User: The target is an SMI1/KNR4 family protein: MKQLSEALARFVQQQDLYNAAHGLFQDHDIQPRTENLTDCWDNRIPISPELEYLYSHYELIDAKAAGTHKLKNAAVEIGDAAVLFFAAPEHLYRQQLGYRWITSGELVQESSSWPSHHVVIATFNDDPLIVDTSAPDSPVYAAIEGGAARQVAKSLANFFTALSILIEGACTFKGELIDEDTYETKAAYIEHVKPLLHHLLGENQTTYLLNYLSFC
The starting minibinder is: DKFLRLFRRRFQYLALVIYYEFEREYGDFDEESEAILNERLSEAYEDFSDHFYDKFSDRILEYLRRR

Co-folded model of the target and the binder:
Amino acid sequence: MKQLSEALARFVQQQDLYNAAHGLFQDHDIQPRTENLTDCWDNRIPISPELEYLYSHYELIDAKAAGTHKLKNAAVEIGDAAVLFFAAPEHLYRQQLGYRWITSGELVQESSSWPSHHVVIATFNDDPLIVDTSAPDSPVYAAIEGGAARQVAKSLANFFTALSILIEGACTFKGELIDEDTYETKAAYIEHVKPLLHHLLGENQTTYLLNYLSFC
Amino acid sequence: DKFLRLFRRRFQYLALVIYYEFEREYGDFDEESEAILNERLSEAYEDFSDHFYDKFSDRILEYLRRR
């Protein structure tokens, strides 16, 4: 839990530096709580020690306006290239609809092909970011366009450290990560972050994380 | 297809910019303000699609010919 505590503190620091200088969603971010939240989890959702730490110590601040469904979750910006939307714990069950539970009108059925301890915690471009709550350290997975989930980080702590690296890089590039002639992510940005991610996550997970974010 | 993923990613971000600026300007939504937002998004989509098509028309035509 010490590694997760340090990773989250570093992440908030980088998020705050980026948001102050370049951010679009300054009031829809992740912030330390002034008082820990206790005992308000939906009992249908298997919560790992790591997810419990995140949700009890950090507020995932959603949009005020009720009609802004796309901005209802906390927004984490990686420059002008990617925005991840993290569900607050009170919205976690709804976040699982379309994944663990399939809705048809008012009928709700549990999917036989979705692992019950895979919890969707965020999305990018409608693609889920998933925690395996049954494994040590809450490893993180992503799925692209309905494909198989593949691991992007061995722990939730490593995932937030990876976000810190990506956001620090975005701040260095003044939030301007897209080549407007090709719409690809700038090669100089990838060269800046990829070695750091590679050291943290290893080659396969770095490649898949960058692919998930459409960075390569 | 990679260039279609790039189109989707870029437009999604531009749409979020329009949405967030609209939210600051109008606050809560009603029927009239939602119609204004939809018009801004539609205009942005048309402009972006025309620009994207101009840049990638040969690749799009080659892709369609293979179908």

Advisor: All structures and binding effects here are computed, not measured.

User: The first design changes binder Tyr20 to Val and Glu23 to Trp. Tyr20 rests against target Leu24, Phe25 and His28 and hydrogen-bonds to Leu24's backbone, while Glu23 only grazes the target. Is this variant a weaker or stronger partner?

Advisor: Weaker, the predictions suggest, so the starting design remains the incumbent. No reliable bound arrangement emerges, leaving no contacts to explain the loss.

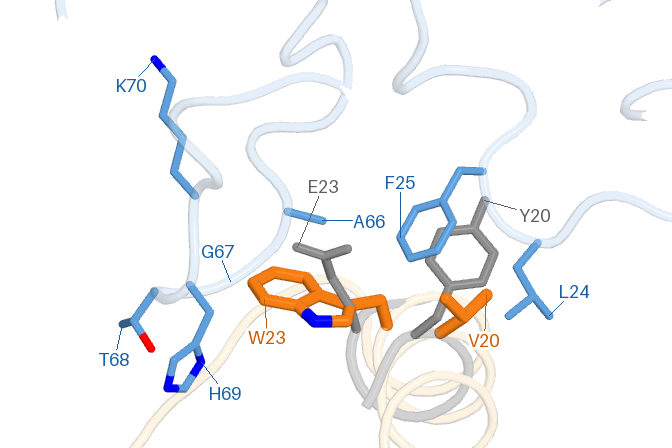
Binder Tyr20 to Val and Glu23 to Trp near target Leu24, Phe25 and His69, with old side chains gray, new ones orange and target residues blue. These views use one predicted model apiece and draw its polar contacts as dashes; the discussion ignores those that don't recur across predictions.

User: Now Tyr20 to Val comes with Phe56 to Asn. Binder Phe56 lies against target Thr182 and Tyr183. Is binding preserved?

Advisor: Preserved and improved, as modelled, making this the incumbent. Val20 keeps the hydrophobic contact with target Leu24 and Phe25, Asn56 only brushes the target, and binder Gln12 gains a hydrogen bond to target Asn125. Neither change can be credited alone, but valine's acceptance here points to Trp23 as the earlier problem.

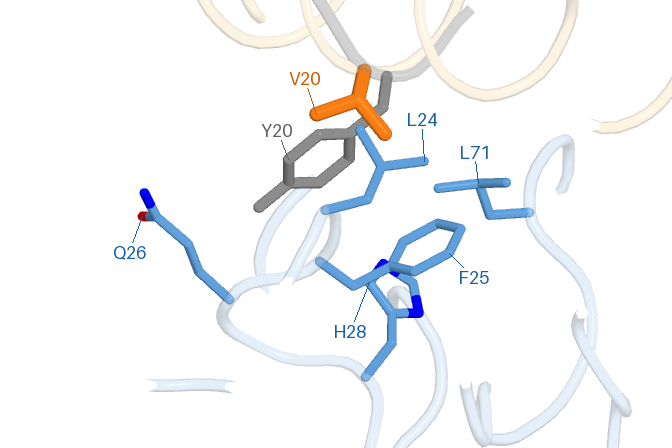
Binder Tyr20 to Val beside target Leu24, Phe25 and His28.

User: Binder Glu23 now has no steady contact. Is Glu23 to Arg an improvement or a regression?

Advisor: A predicted regression, so Glu23 stays. Arg23 skims target Lys64 and Ala65, and binder Gln12 loses its hold on target Asn125. Placing a positive charge near a lysine may be unfavorable.

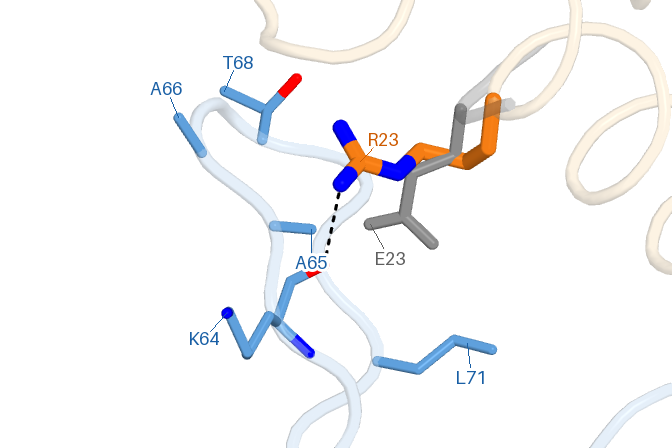
Binder Glu23 to Arg near target Lys64 and Ala65.

User: Binder Arg5 forms salt bridges with target Asp127 and Glu145 and a hydrogen bond with Ser214; binder Lys55 pairs with target Asp181. Are Arg5 to Lys and Lys55 to Glu likely to strengthen binding?

Advisor: No, they are expected to weaken it, and both are dropped. Lys5 makes only glancing contacts, and Glu55 puts a negative charge beside target Asp181. Either that repulsion or the loss of arginine's several hydrogen-bond donors could be responsible.

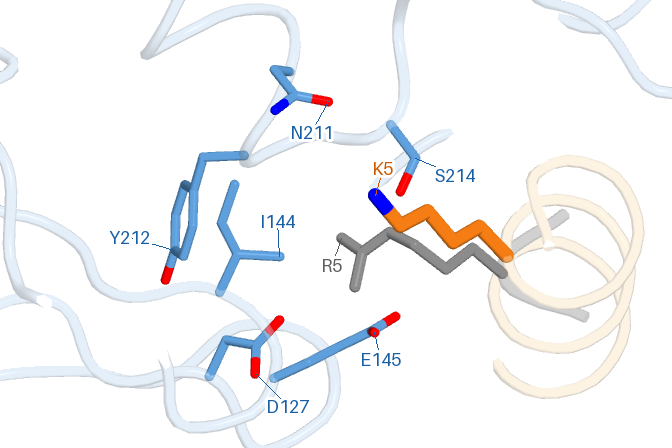
Binder Arg5 to Lys among target Asp127, Glu145 and Ser214.

User: Next come Arg5 to His, Leu6 to Ile, Tyr13 to Lys and Gly27 to Met. Arg5 holds its acidic partners, Leu6 touches target Glu184, Tyr13 covers target Leu24, Asp80 and Val83, and Gly27 grazes target Ala66. Predict the effect on complex formation.

Advisor: It is predicted to be strongly disfavored, and the incumbent stands. The binder cannot be placed with confidence. Losing Arg5's salt bridges and Tyr13's ring is a plausible cause, though the four changes cannot be separated.

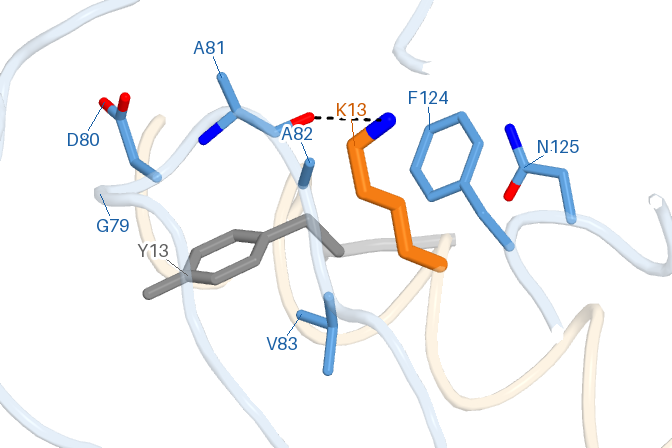
Binder Tyr13 to Lys near target Asp80 and Val83.

User: Binder Lys2 pairs with target Glu184, while Val17, Tyr19 and Gly27 meet target Leu24, Leu71 and, faintly, Ala66, respectively. Could Lys2 to Arg, Val17 to Tyr, Tyr19 to Leu and Gly27 to Val weaken the interaction?

Advisor: Unlikely; predicted binding stays similar, and the incumbent is kept. Arg2 retains the salt bridge, Tyr17 still meets target Leu24, Leu19 shifts to target His69, and Val27 has no lasting partner. The changes seem mostly to exchange comparable contacts.

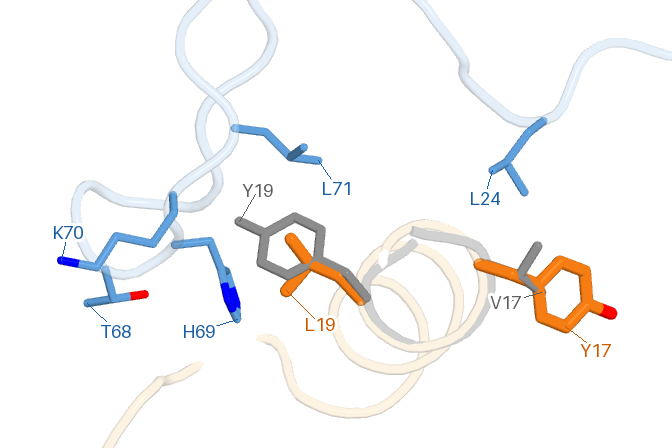
Binder Val17 to Tyr and Tyr19 to Leu near target Leu24, His69 and Leu71.

User: Consider Arg8 to Gln, Tyr13 to His, Leu16 to Phe and Arg59 to His. Arg8 brushes target Asn125, Tyr13 spans target Leu24, Asp80 and Val83, Leu16 sits on target Phe25, Val83 and Phe85, and Arg59 pairs with target Glu184. A weaker or stronger partner?

Advisor: Much weaker, by prediction, so none is kept. Gln8 hydrogen-bonds to target Asn125 and Phe16 keeps leucine's partners, but His13 retains only target Asp80, and His59 loses the salt bridge. Reduced hydrophobic coverage and the missing charge pair may both contribute.

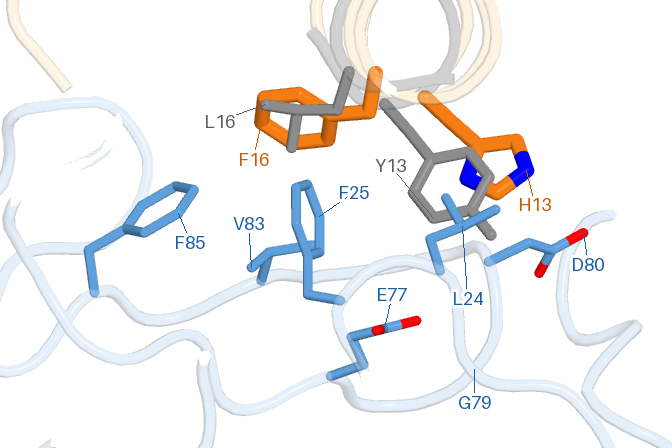
Binder Tyr13 to His and Leu16 to Phe against target Phe25, Asp80, Val83 and Phe85.

User: Take Leu16 to Val alone, on that patch of target Phe25, Val83 and Phe85. Is binding preserved?

Advisor: Yes, essentially preserved in the model, though the incumbent keeps Leu16. Valine reaches both target phenylalanines but not Val83, and binder Val20 slips off target Leu24. A smaller hydrophobic side chain apparently suffices.

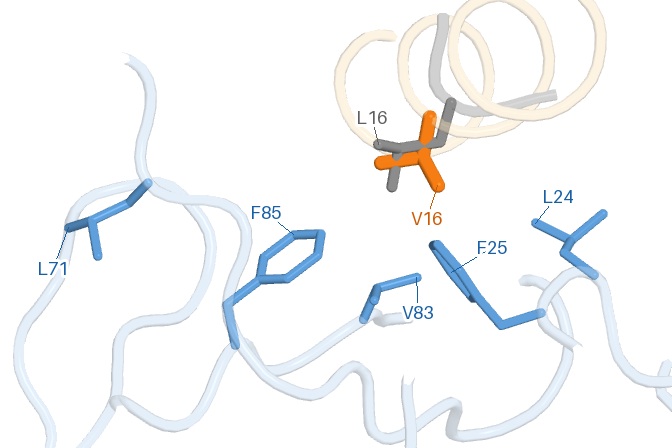
Binder Leu16 to Val facing target Phe25, Val83 and Phe85.

User: Binder Tyr19 leans on target Leu71. Is Tyr19 to Ser an improvement or a regression?

Advisor: An improvement in computed binding, and the new incumbent. Ser19 only grazes target Ala66, while distant binder Asn56 settles against target Thr182. The contacts do not readily explain the gain, but a large side chain seems unnecessary here.

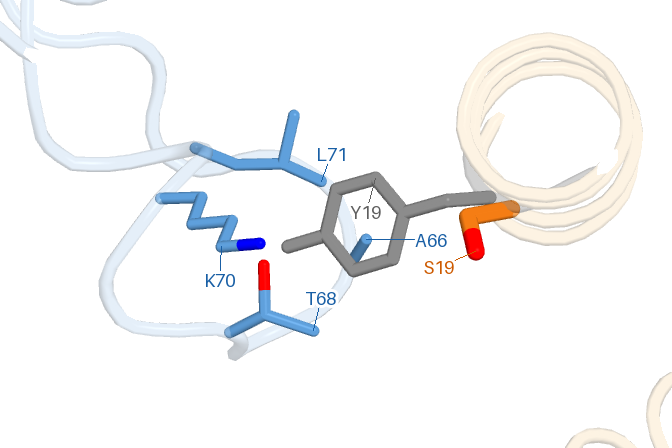
Binder Tyr19 to Ser near target Ala66 and Leu71.

User: Binder Leu6 touches target Glu184, and Phe29, in the binder's loop, touches target Ala66. Are Leu6 to Phe and Phe29 to Trp likely to strengthen binding?

Advisor: No, they are predicted to weaken it and are discarded. Phe6 adds contact with target Tyr183, and Trp29 with target His69. However, binder Lys2 loses its salt bridge and binder His51 its hydrogen bond to target Tyr183. The extra bulk may unsettle polar contacts.

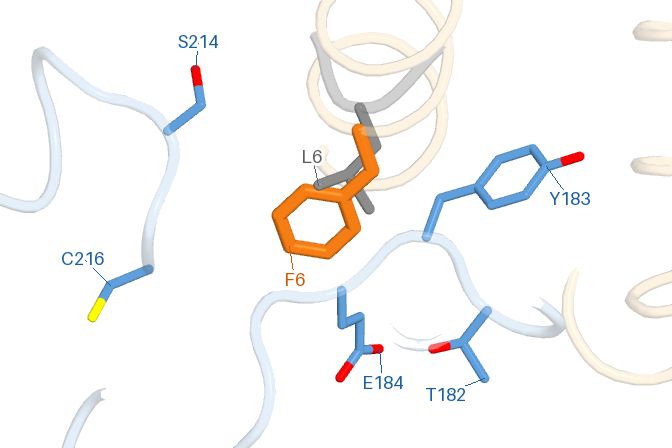
Binder Leu6 to Phe beside target Tyr183 and Glu184.

User: Binder Lys2 pairs with target Glu184, and Phe48, on the second helix, rests on target Tyr183. Predict the effect of Lys2 to Leu with Phe48 to Ala.

Advisor: Complex formation is predicted to be about unaffected, so the incumbent stays. Leu2 trades the salt bridge for contact with target Ser214 and Cys216. Ala48's backbone hydrogen-bonds to target Tyr183, which binder Leu6 and Phe7 now touch, perhaps compensating for the missing ring.

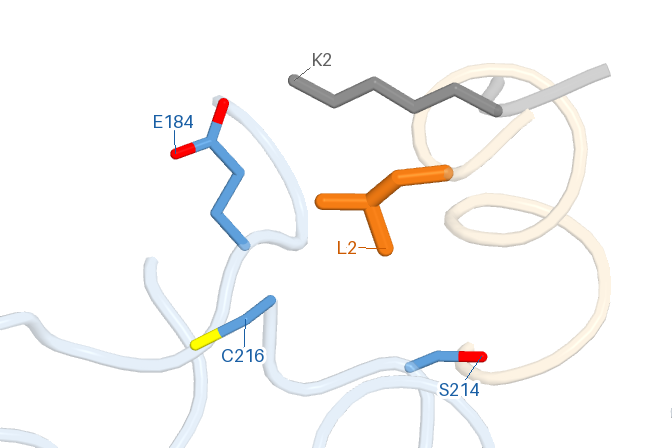
Binder Lys2 to Leu near target Glu184, Ser214 and Cys216.

User: Binder Arg9 nestles against target Ala81 and Phe124, hydrogen-bonding to Thr185 and the backbones of Tyr183, Leu213 and Ser214. Binder Lys2 pairs with target Glu184, Arg5 touches target Glu145, and Arg8 skims the surface. Could Lys2 to Asn, Arg5 to Tyr, Arg8 to His and Arg9 to Ile weaken the interaction?

Advisor: Yes, the predicted weakening is large, and the incumbent holds. The binder docks differently, with Asn2 and Tyr5 on target Tyr183, and His8 and Ile9 disengaged. Isoleucine cannot reproduce Arg9's hydrogen bonds, a likely factor, although removing four basic residues from beside an acidic surface could also matter.

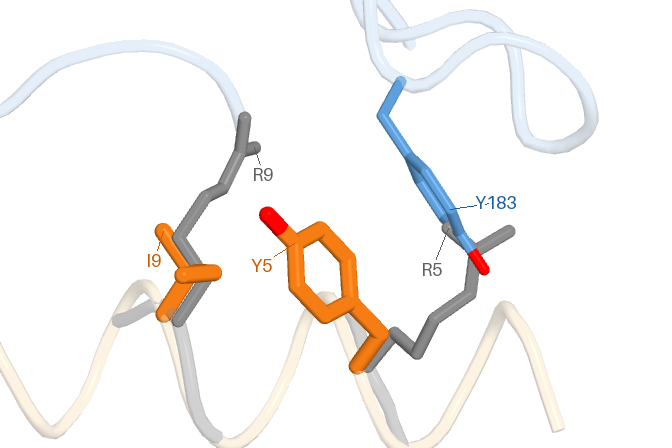
Binder Arg9 to Ile and Arg5 to Tyr with target Tyr183, the old binder overlaid on the new pose.

User: Next are Gln12 to Asn, Val17 to Lys, Asp28 to Glu and Phe48 to Met. Gln12 now only brushes target Asn125, Val17 meets target Leu24, Asp28 has no steady partner, and Phe48 lies on target Tyr183. Weaker or stronger?

Advisor: Stronger, it appears from the prediction, and all four enter the incumbent. Asn12 sits against target Asn125 and hydrogen-bonds to it, Lys17 and Met48 keep their predecessors' partners, and Glu28 stays free. Binder Leu6 and Phe7 close onto target Tyr183, though binder Lys55 loses its salt bridge. The shorter amide and flexible methionine may fit better, but no change is isolated.

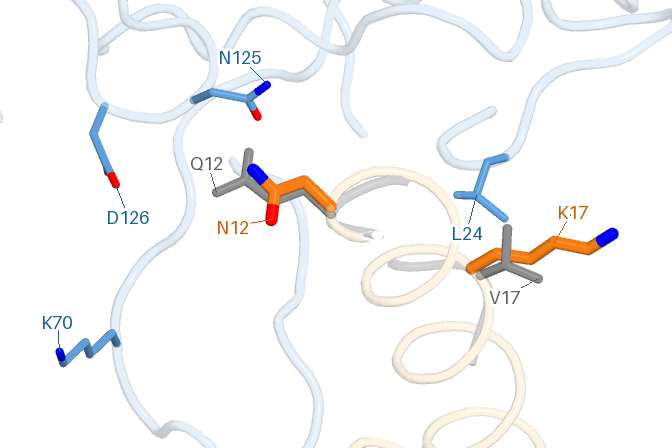
Binder Gln12 to Asn and Val17 to Lys near target Asn125 and Leu24.

User: Binder Phe22 and Ala35 make no lasting target contact. Is binding preserved with Phe22 to Val and Ala35 to Arg?

Advisor: Yes, predicted binding is essentially preserved, and the incumbent is unchanged. Neither replacement engages the target, which probably explains why.

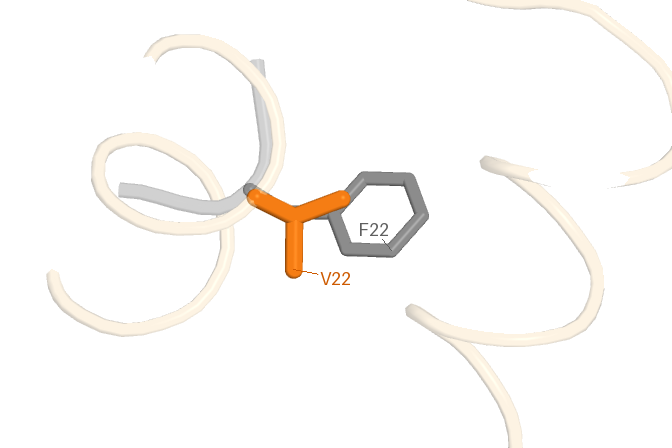
Binder Phe22 to Val, with no target residue close enough to draw.

User: Binder Leu16 occupies its hydrophobic patch, binder Arg24 hydrogen-bonds to target Leu24's backbone, and Met48 and Phe52 touch target Tyr183. Is combining Leu16 to Arg, Arg24 to Lys, Met48 to Tyr and Phe52 to Tyr an improvement or a regression?

Advisor: A regression, as computed, so none is adopted. Arg16 lies against target Phe25 and Phe85, plausibly a costly place for a charge. Lys24 loses the hydrogen bond, and Tyr48 scarcely reaches target Tyr183, although Tyr52 maintains contact.

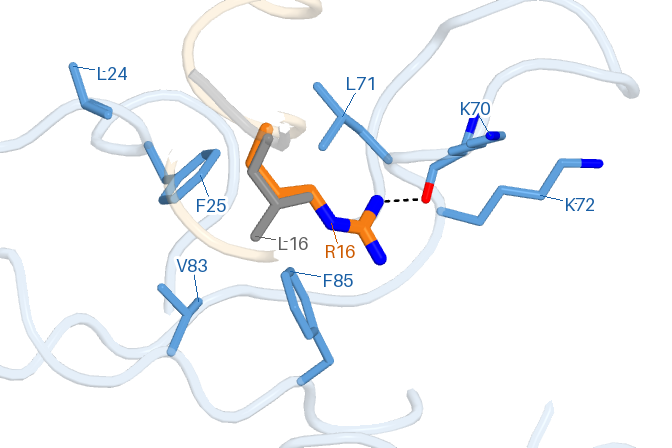
Binder Leu16 to Arg near target Phe25, Val83 and Phe85.

User: Which design is best overall?

Advisor: The incumbent, carrying Gln12 to Asn, Val17 to Lys, Tyr19 to Ser, Tyr20 to Val, Asp28 to Glu, Phe48 to Met and Phe56 to Asn. It is predicted to bind far better than the start, with a confidently modelled interface.

Its sequence is: DKFLRLFRRRFNYLALKISVEFEREYGEFDEESEAILNERLSEAYEDMSDHFYDKNSDRILEYLRRR

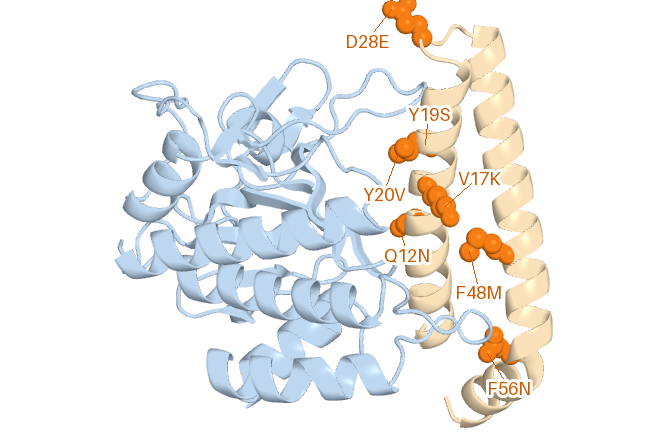
The final complex, with the target pale blue, the binder pale orange and side chains that differ from the start as orange spheres.

User: What does this target want from a binder?

Advisor: The predictions favor arginines along the binder's first helix: Arg5 for target Glu145, Arg9 for the backbones of target Tyr183, Leu213 and Ser214, and Arg10, never varied, for target Asp80 and Glu180. Further along, they favor tyrosine at 13 and aliphatic side chains at 16 and 20, covering target Leu24, Phe25, Val83 and Phe85. Serine suits binder position 19, and Asn12 offers an amide to target Asn125. Binder Leu6, Phe7, Met48, His51 and Phe52 give target Tyr183 a largely hydrophobic surround.

The predictions argue against arginine at binder position 23, and probably tryptophan too. With less certainty, because these changes come in groups, they also discourage replacing Arg5, Arg9 or Tyr13, putting a charge at 16, enlarging 6 and 29 together, or setting an acid at 55 opposite target Asp181.